Client: The site on this bacterial HTH cro/C1-type domain-containing protein mixes aromatic rings and leucines with charged side chains. How can a binder cover the greasy parts while satisfying the polar ones?

The target is: MNTKEVFGKRFKEIRKKFGYTQDKMAEIAGIEPQSISKIESGKNFPLLSNLDKIATKLGISLEDFFDYKHIETDENMRTEIVEIFDSLNIQDKQKLLRLARVLKI

The starting 75-residue minibinder is: SEIIRKYLDQLAKMENMLRFYREVMREMLEGGGDDDDDEDYESKEEALAIYQKHYKKQKKKIKKVRKKLLKELDQ

The predicted pose of the binder on its target:
């Protein structure tokens, strides 16, 4: 998924958490419902001012729109972790290992 | 480990937000050759400046939280 698609998915997730239709969300933002549809389908980014207005009216932070739940495939994650590890100096490799151990339950 | 997980979650959101600013600015530069808006160059430059300011602020915020995370890992 590209960045617009990931954002659009999170935007829709937040709208649904508040039980709003696209029309209601558009009313809150002061924009057309088709603009909401384009954002959620990953065709457009919202204007920052409109996103800030929505966050304020919902009582959430602007950063909540960027709390993506998207999960990479295991193979992609493994490949990226190895590339990161190989690029680090010994001190940062040790820090990465400590971080990984903190996340292990 | 709750504080470390908190910083990781915070950094993830902040980095996604940084990417958003970068992608919006990239689209403004790539799609900004539109003839219909030639007379509105100052408006486009003002929009870019706003996103650049947010981008720089976000980078500073990320650096501060990263420092806190690294300090916790050293404990």
């Amino acid at each position: 998924m590209n960045t617009k698609e990931v954002f659009g998915k999170r935007f829709k997730e937040i709208r649904k958490k508040f039980g709003y239709t696209q029309d209601k969300m558009a009313e809150i933002a002061g924009i057309e419902p088709q603009s909401i549809s384009k954002i959620e389908s990953g065709k457009n980014f919202p204007l920052l001012s409109n996103l800030d207005k929505i966050a304020t009216k919902l009582g959430i932070s602007l950063e909540d729109f960027f709390d993506y739940k998207h999960i990479e495939t295991d193979e992609n994650m493994r490949t990226e972790i190895v590339e990161i590890f190989d690029s680090l100096n010994i001190q940062d490799k040790q820090k990465l290992l400590r971080l990984a151990r903190v996340l292990k339950i | 480990s709750e504080i470390i997980r908190k910083y990781l979650d915070q950094l993830a959101k902040m980095e996604n937000m940084l990417r958003f600013y970068r992608e919006v600015m990239r689209e403004m530069l790539e799609g900004g050759g539109d003839d219909d808006d030639d007379e509105d160059y100052e408006s486009k430059e003002e929009a870019l400046a706003i996103y650049q300011k947010h981008y720089k602020k976000q980078k500073k915020k990320i650096k501060k939280v990263r420092k806190k995370l690294l300090k916790e890992l050293d404990q």

Consultant: Every structure and binding verdict here is computed, not measured. Each candidate edits the binder and is compared with the parent, the best design so far.

Client: Take M14A with N16D. M14 has no steady contact, while N16 lies against target F66 and Y68 and hydrogen-bonds to the F66 backbone. Is this an improvement?

Consultant: No, a large predicted regression, with no reliable bound arrangement. Aspartate lacks asparagine's hydrogen-bond donor, which may matter, but the two edits cannot be separated.

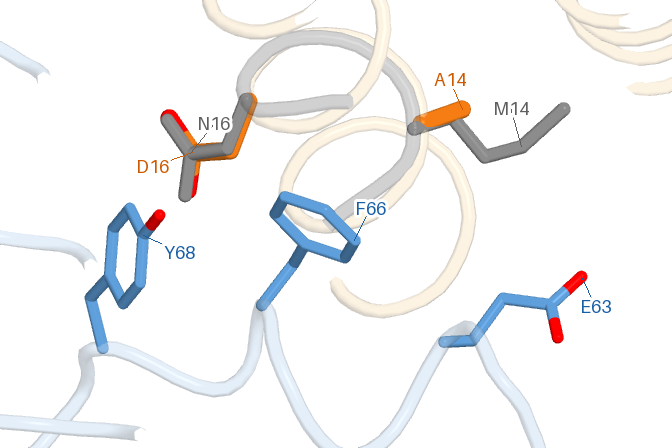
N16D and M14A near target E63, F66 and Y68, with old side chains gray, new ones orange and target residues blue. These views use one predicted model apiece and draw its polar contacts as dashes; only those that persist from model to model count as bonds in the text.

Client: E27 forms a salt bridge with target K4 and rests on target F45. What does E27D do to the strength of the complex?

Consultant: Nothing notable is predicted, so the parent stays. The shorter acid leaves F45 but still pairs with K4, which may be enough.

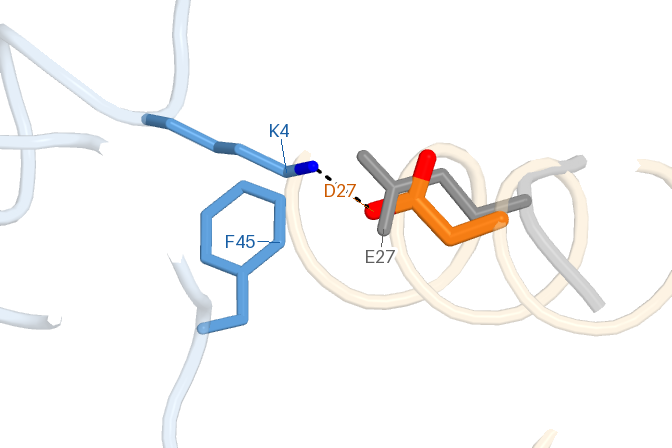
E27D beside target K4 and F45.

Client: S1 only grazes target V102. Does S1I bind more tightly?

Consultant: No, predicted binding is weaker. Isoleucine settles against V102, but binder E27 loses contact with target F45. The added contact at the tip apparently does not help the interface as a whole.

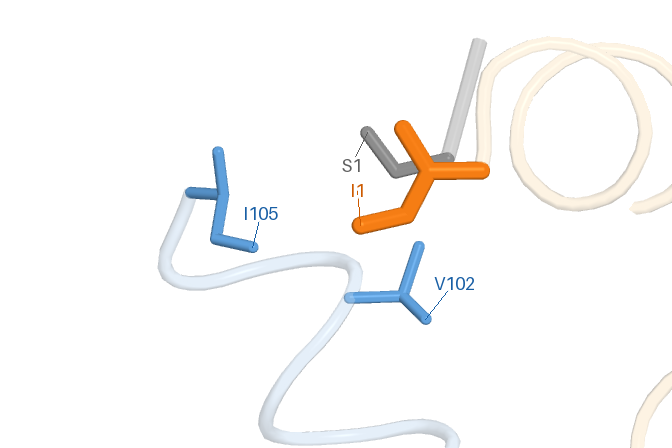
S1I near target V102 and I105.

Client: K6, in helix 1, has no lasting target contact. Should K6R keep, gain or lose binding?

Consultant: It is expected to gain, and becomes the parent. Arginine makes no steady contact either, but binder N16 adds a hydrogen bond to the target Y68 backbone, and binder R19 one to target H70. Binder I4 and R5 release target V102 and L103, respectively. The benefit seems indirect, perhaps from how the helix sits.

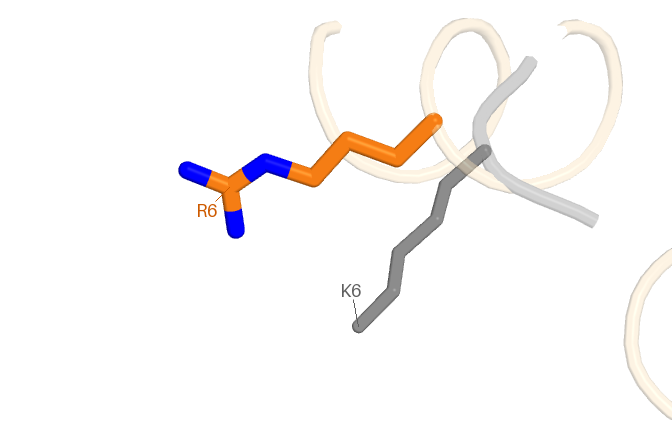
K6R, with no target residue close enough to draw.

Client: D40 hydrogen-bonds to target S49, and H54 leans on target L48. Is D40S with H54G beneficial, detrimental or neutral?

Consultant: Beneficial in the prediction, and both edits carry forward. S40 has no steady contact and G54 only brushes L48, but the binder shifts. Its F20 reaches target F7, its E27 meets target F45, and its E42 takes over the bond to S49, although its Y51 loses a backbone bond to L48. Smaller side chains may allow a better overall fit.

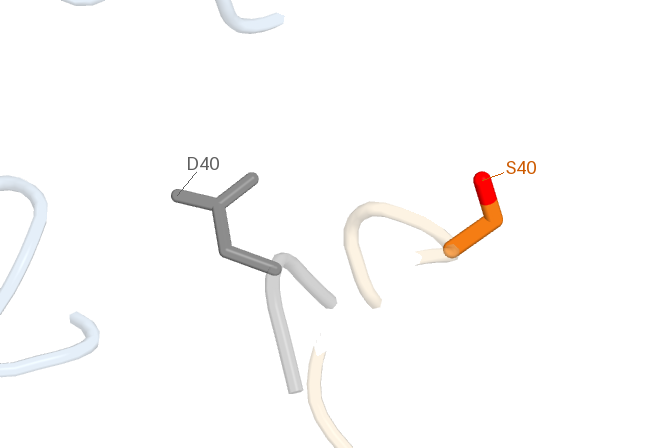
D40S, with the old binder laid onto the new pose and no target residue close enough to draw.

Client: Consider E23D, E27D, Y41G and A47G. E23 touches target T3 and F45, E27 touches target K4 and F45, Y41 has no steady partner, and A47 skims target L47. Will the target be bound less tightly?

Consultant: Yes, less tightly, as modelled. D23 hydrogen-bonds to T3 but leaves F45, while D27 keeps both partners. Binder E42 loses its bond to target S49, and binder Y51 leaves target L47. The glycines may loosen that region, though no edit is isolated.

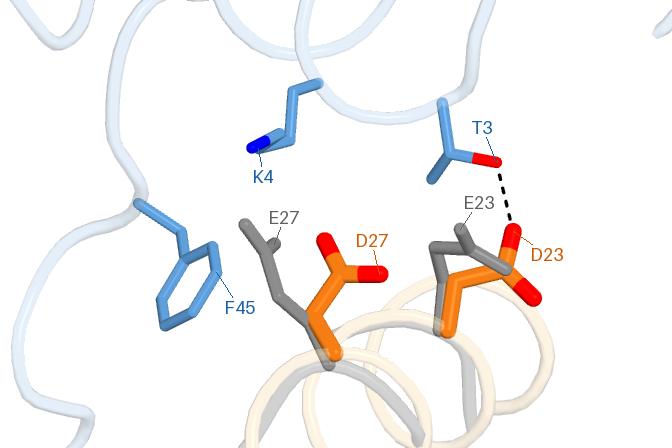
E27D and E23D near target T3, K4 and F45.

Client: N16 now hydrogen-bonds to the backbones of target F66 and Y68. Does N16K improve binding?

Consultant: No, it is a predicted regression. Lysine keeps Y68 but loses F66, and binder R19 lets go of target H70. Together with the aspartate candidate, this suggests that a short, neutral amide suits this stretch of backbone.

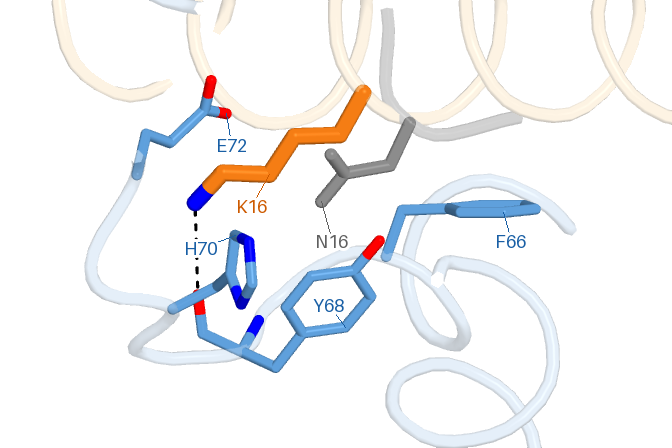
N16K among target F66, Y68, H70 and E72.

Client: E23 lies against target T3 and F45. What does E23W do to the complex?

Consultant: It weakens it greatly in the prediction. Tryptophan touches both and also target K4, but binder E27 loses its K4 salt bridge and F45 contact, and binder F20 leaves target P46. The bulky ring probably crowds out useful neighbours.

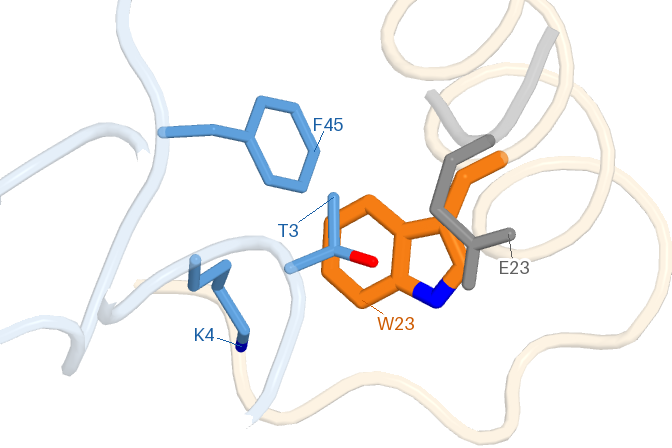
E23W beside target T3, K4 and F45.

Client: What about R19E, D38E, E39D and E42V? R19 hydrogen-bonds to target H70, D38 has no steady contact, E39 touches target I31, and E42 meets target L47 and S49. Is binding tighter?

Consultant: No, it is predicted to be weaker. D39 adds contacts with target E32 and S35, but E19 scarcely reaches H70, and V42 keeps L47 without bonding to S49. Those lost hydrogen bonds plausibly outweigh the gains.

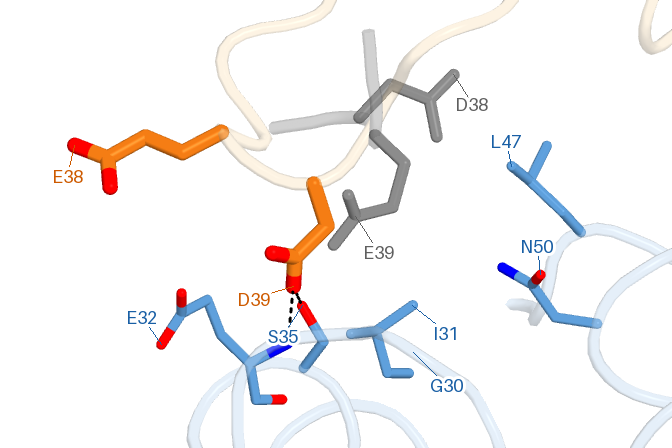
E39D and D38E near target I31, E32, S35 and L47.

Client: V24 sits on target F45. Is V24A expected to keep, gain or lose binding?

Consultant: It is expected to keep it, and the parent is unchanged. Alanine still touches F45, while binder E23 gains a hydrogen bond to target T3 and binder Y51 leaves target L47. A methyl group seems sufficient against this ring.

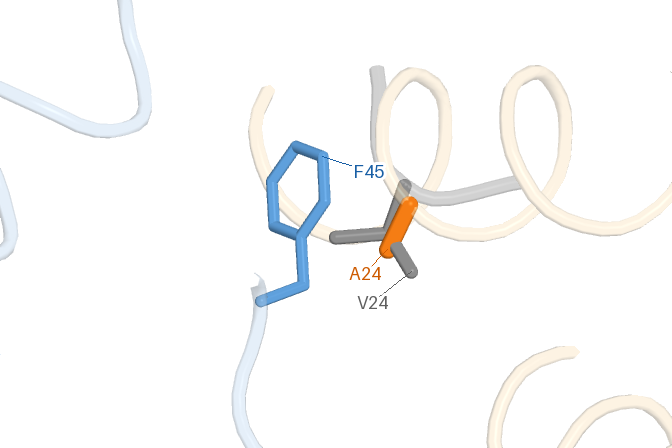
V24A beside target F45.

Client: M17 contacts target L62, E63 and F66, and E39 contacts target I31. Which label fits M17A with E39Q: beneficial, detrimental or neutral?

Consultant: Neutral, by prediction, so neither is kept. A17 retains only F66, and binder F20 leaves target F45. Q39, however, hydrogen-bonds to the backbones of target F45 and L47 and lies against target P46. A gain at one site may mask a loss at the other.

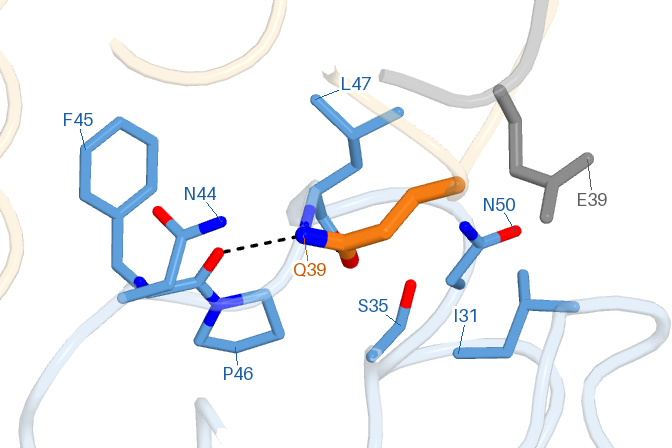
E39Q near target I31, F45, P46, L47 and N50.

Client: Now pair E27D with L48K. E27 engages target K4 and F45, while the binder's own L48 has no steady target contact. Is the target held less tightly?

Consultant: Yes, far less tightly in the prediction. D27 keeps both partners and K48 makes no steady contact, but binder E42 loses its bond to target S49 and binder Y51 leaves target L47. E27D alone is neutral on an earlier parent, so suspicion falls on L48K, which may disturb the packing of helix 3 within the binder.

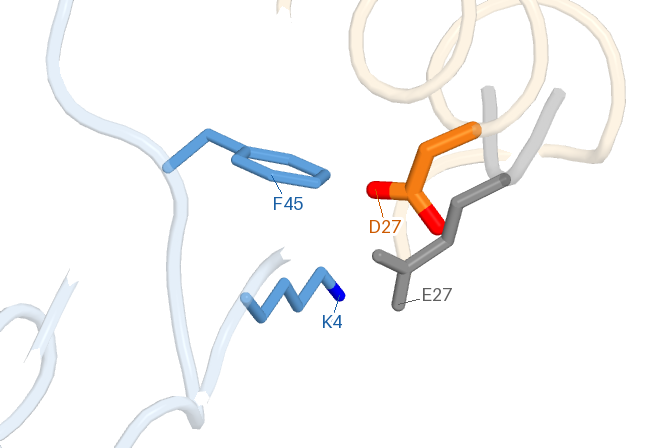
E27D with target K4 and F45.

Client: Take K13R, M17E, E23D and L70I. On the target, K13 touches F66 and D67; M17 touches L62, E63 and F66; E23 touches T3 and F45; and L70 grazes K95. Is this an improvement?

Consultant: No, a severe predicted regression, with no dependable pose to inspect. M17E could put a charge against hydrophobic residues and beside an acid, though the other edits may contribute.

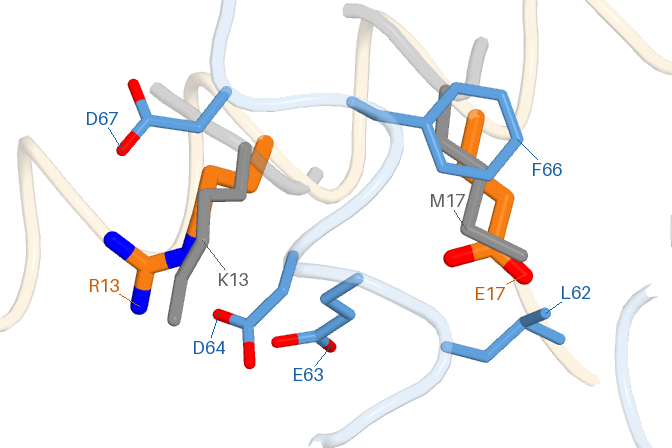
M17E and K13R near target L62, E63, D64, F66 and D67.

Client: M14 just brushes target E63. How does M14L affect the strength of the complex?

Consultant: Predicted strength hardly changes, and the parent stays. Leucine rests against E63, but binder Q58 loses its hydrogen bond to that residue, perhaps an even trade.

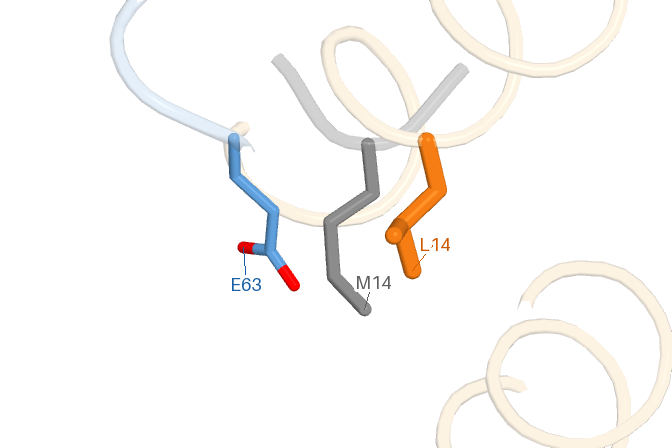
M14L beside target E63.

Client: Consider V24A, E27D, D36L and D37L. V24 and E27 touch target F45, and E27 also pairs with target K4. In helix 2, D36 has no steady contact and D37 skims target S35. Does this candidate bind more tightly?

Consultant: Yes, it is predicted to, and all four edits carry forward. L36 covers target P46 and L47, and L37 joins it on L47. A24 and D27 keep F45, though the K4 salt bridge goes. Binder D35 gains a salt bridge to target K38 and a hydrogen bond to target N44, and binder E23 bonds to target T3. Since V24A and E27D are each neutral alone, the leucines probably drive the gain by burying hydrophobic surface.

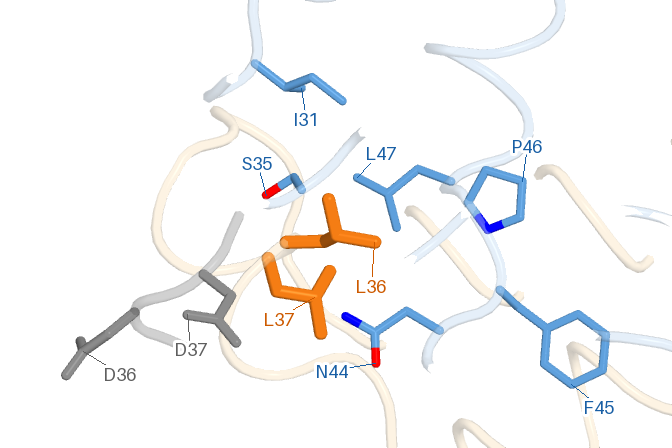
D36L and D37L near target S35, F45, P46 and L47, with the old binder laid onto the new pose.

Client: D74 forms a salt bridge with target K95. Should D74Q keep, gain or lose binding?

Consultant: It is expected to keep it, and is not adopted. Glutamine hardly reaches K95, while binder K61 gains a salt bridge to target E63. The original pair may be dispensable, or the new one may compensate.

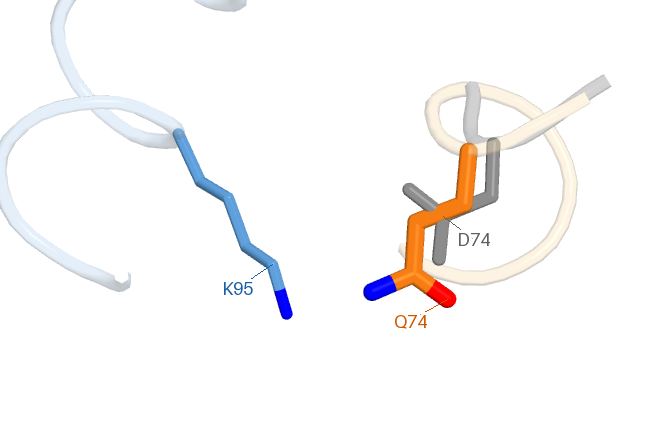
D74Q beside target K95.

Client: D27 rests on target F45. Is D27Q beneficial, detrimental or neutral?

Consultant: Detrimental, as computed. Glutamine keeps F45, but binder E23 loses that ring and its bond to target T3, and binder D35 loses its salt bridge to target K38. Both acids serve at position 27, so negative charge near target K4 may help even without a direct bridge.

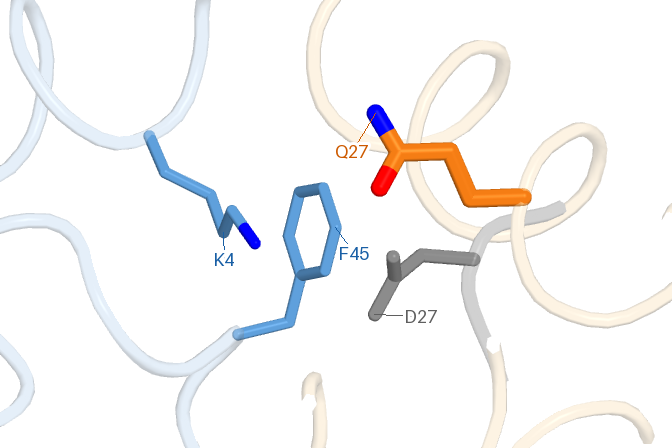
D27Q near target K4 and F45.

Client: What about M17L, D35G, A47L and Y51A? M17 touches target L62, E63 and F66, and D35 engages target K38 and N44. A47 grazes target L47, while Y51 covers target L47 and L48 and bonds to the target P46 backbone. Will binding be less tight?

Consultant: Yes, much less tight in the prediction, and the binder shifts. L17 touches target L48, L62 and F66, and the new leucine at 47 adds little. G35 loses both polar links, and A51 has no steady contact. Stripping the aspartate and tyrosine is a likely cost, though neither loss is isolated.

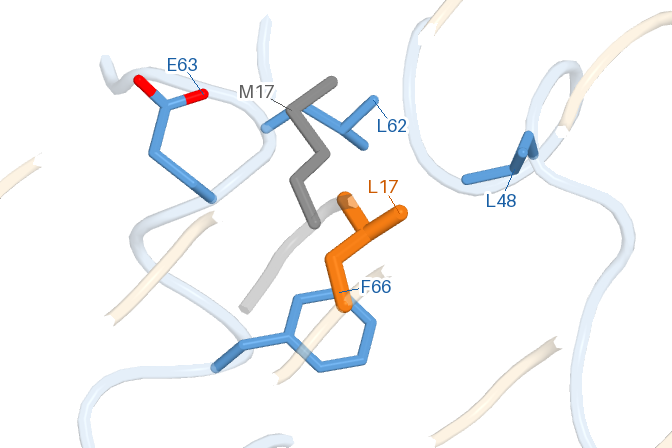
M17L among target L48, L62, E63 and F66.

Client: With M17 on target L62, E63 and F66, and D27 on target F45, does M17W with D27M improve binding?

Consultant: No, it is a large predicted regression. W17 keeps L62 and hydrogen-bonds to E63 but leaves F66, while M27 touches target K4 and F45. The binder moves, its K13 losing target F66 and D67 and its N16 losing the F66 backbone bond. Tryptophan may be too bulky here, and removing the acid at 27 may add to the cost.

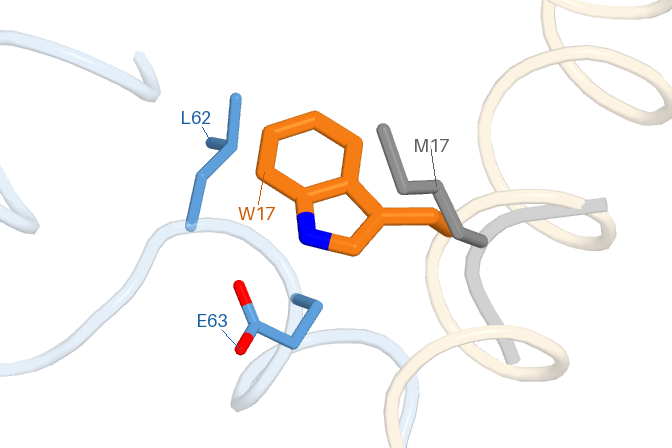
M17W near target L62 and E63, with the old binder laid onto the new pose.

Client: Which design comes out best overall?

Consultant: The one carrying K6R, V24A, E27D, D36L, D37L, D40S and H54G. Its predicted binding is far better than that of the start, and its interface is modelled with confidence.

Its sequence is: SEIIRRYLDQLAKMENMLRFYREAMRDMLEGGGDDLLDESYESKEEALAIYQKGYKKQKKKIKKVRKKLLKELDQ

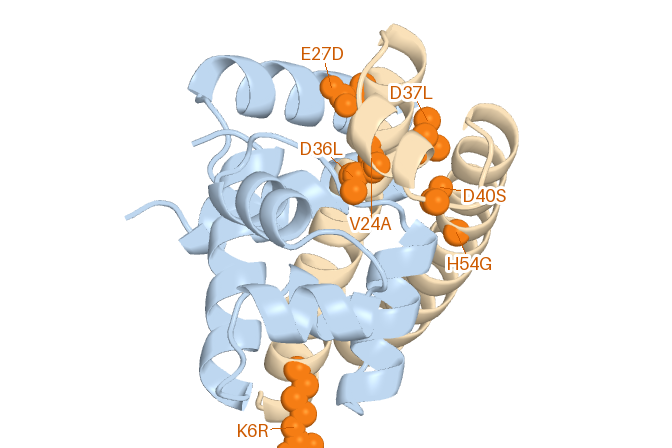
The whole final complex, with the target pale blue, the binder pale orange and side chains that differ from the start as orange spheres.

Client: So what does this target want from a binder?

Consultant: The predictions favor a hydrophobic centre bordered by well-placed polar groups. On binder helix 1, that means aromatic F20 against target F7, F45 and F66, flexible M17 against target L62 and F66, and a small nonpolar residue at 24. Binder N16 supplies an amide for the target backbone, binder R19 bonds to target H70, and acids at 23 and 27 sit near target T3 and K4.

They also favor covering target P46, L47 and L48 with binder leucines at 36 and 37 and tyrosine at 51, flanked by binder D35 and E42 bonding to target K38, N44 and S49. Arginine at 6 and the pair of small residues at 40 and 54 seem to help indirectly.

They disfavor charge at binder position 16, tryptophan at 23 and loss of the acid at 27. Less certainly, because the edits come in combinations, they argue against charge or great bulk at 17, trimming 35 and 51, and putting lysine in place of binder L48, even though it makes no steady target contact.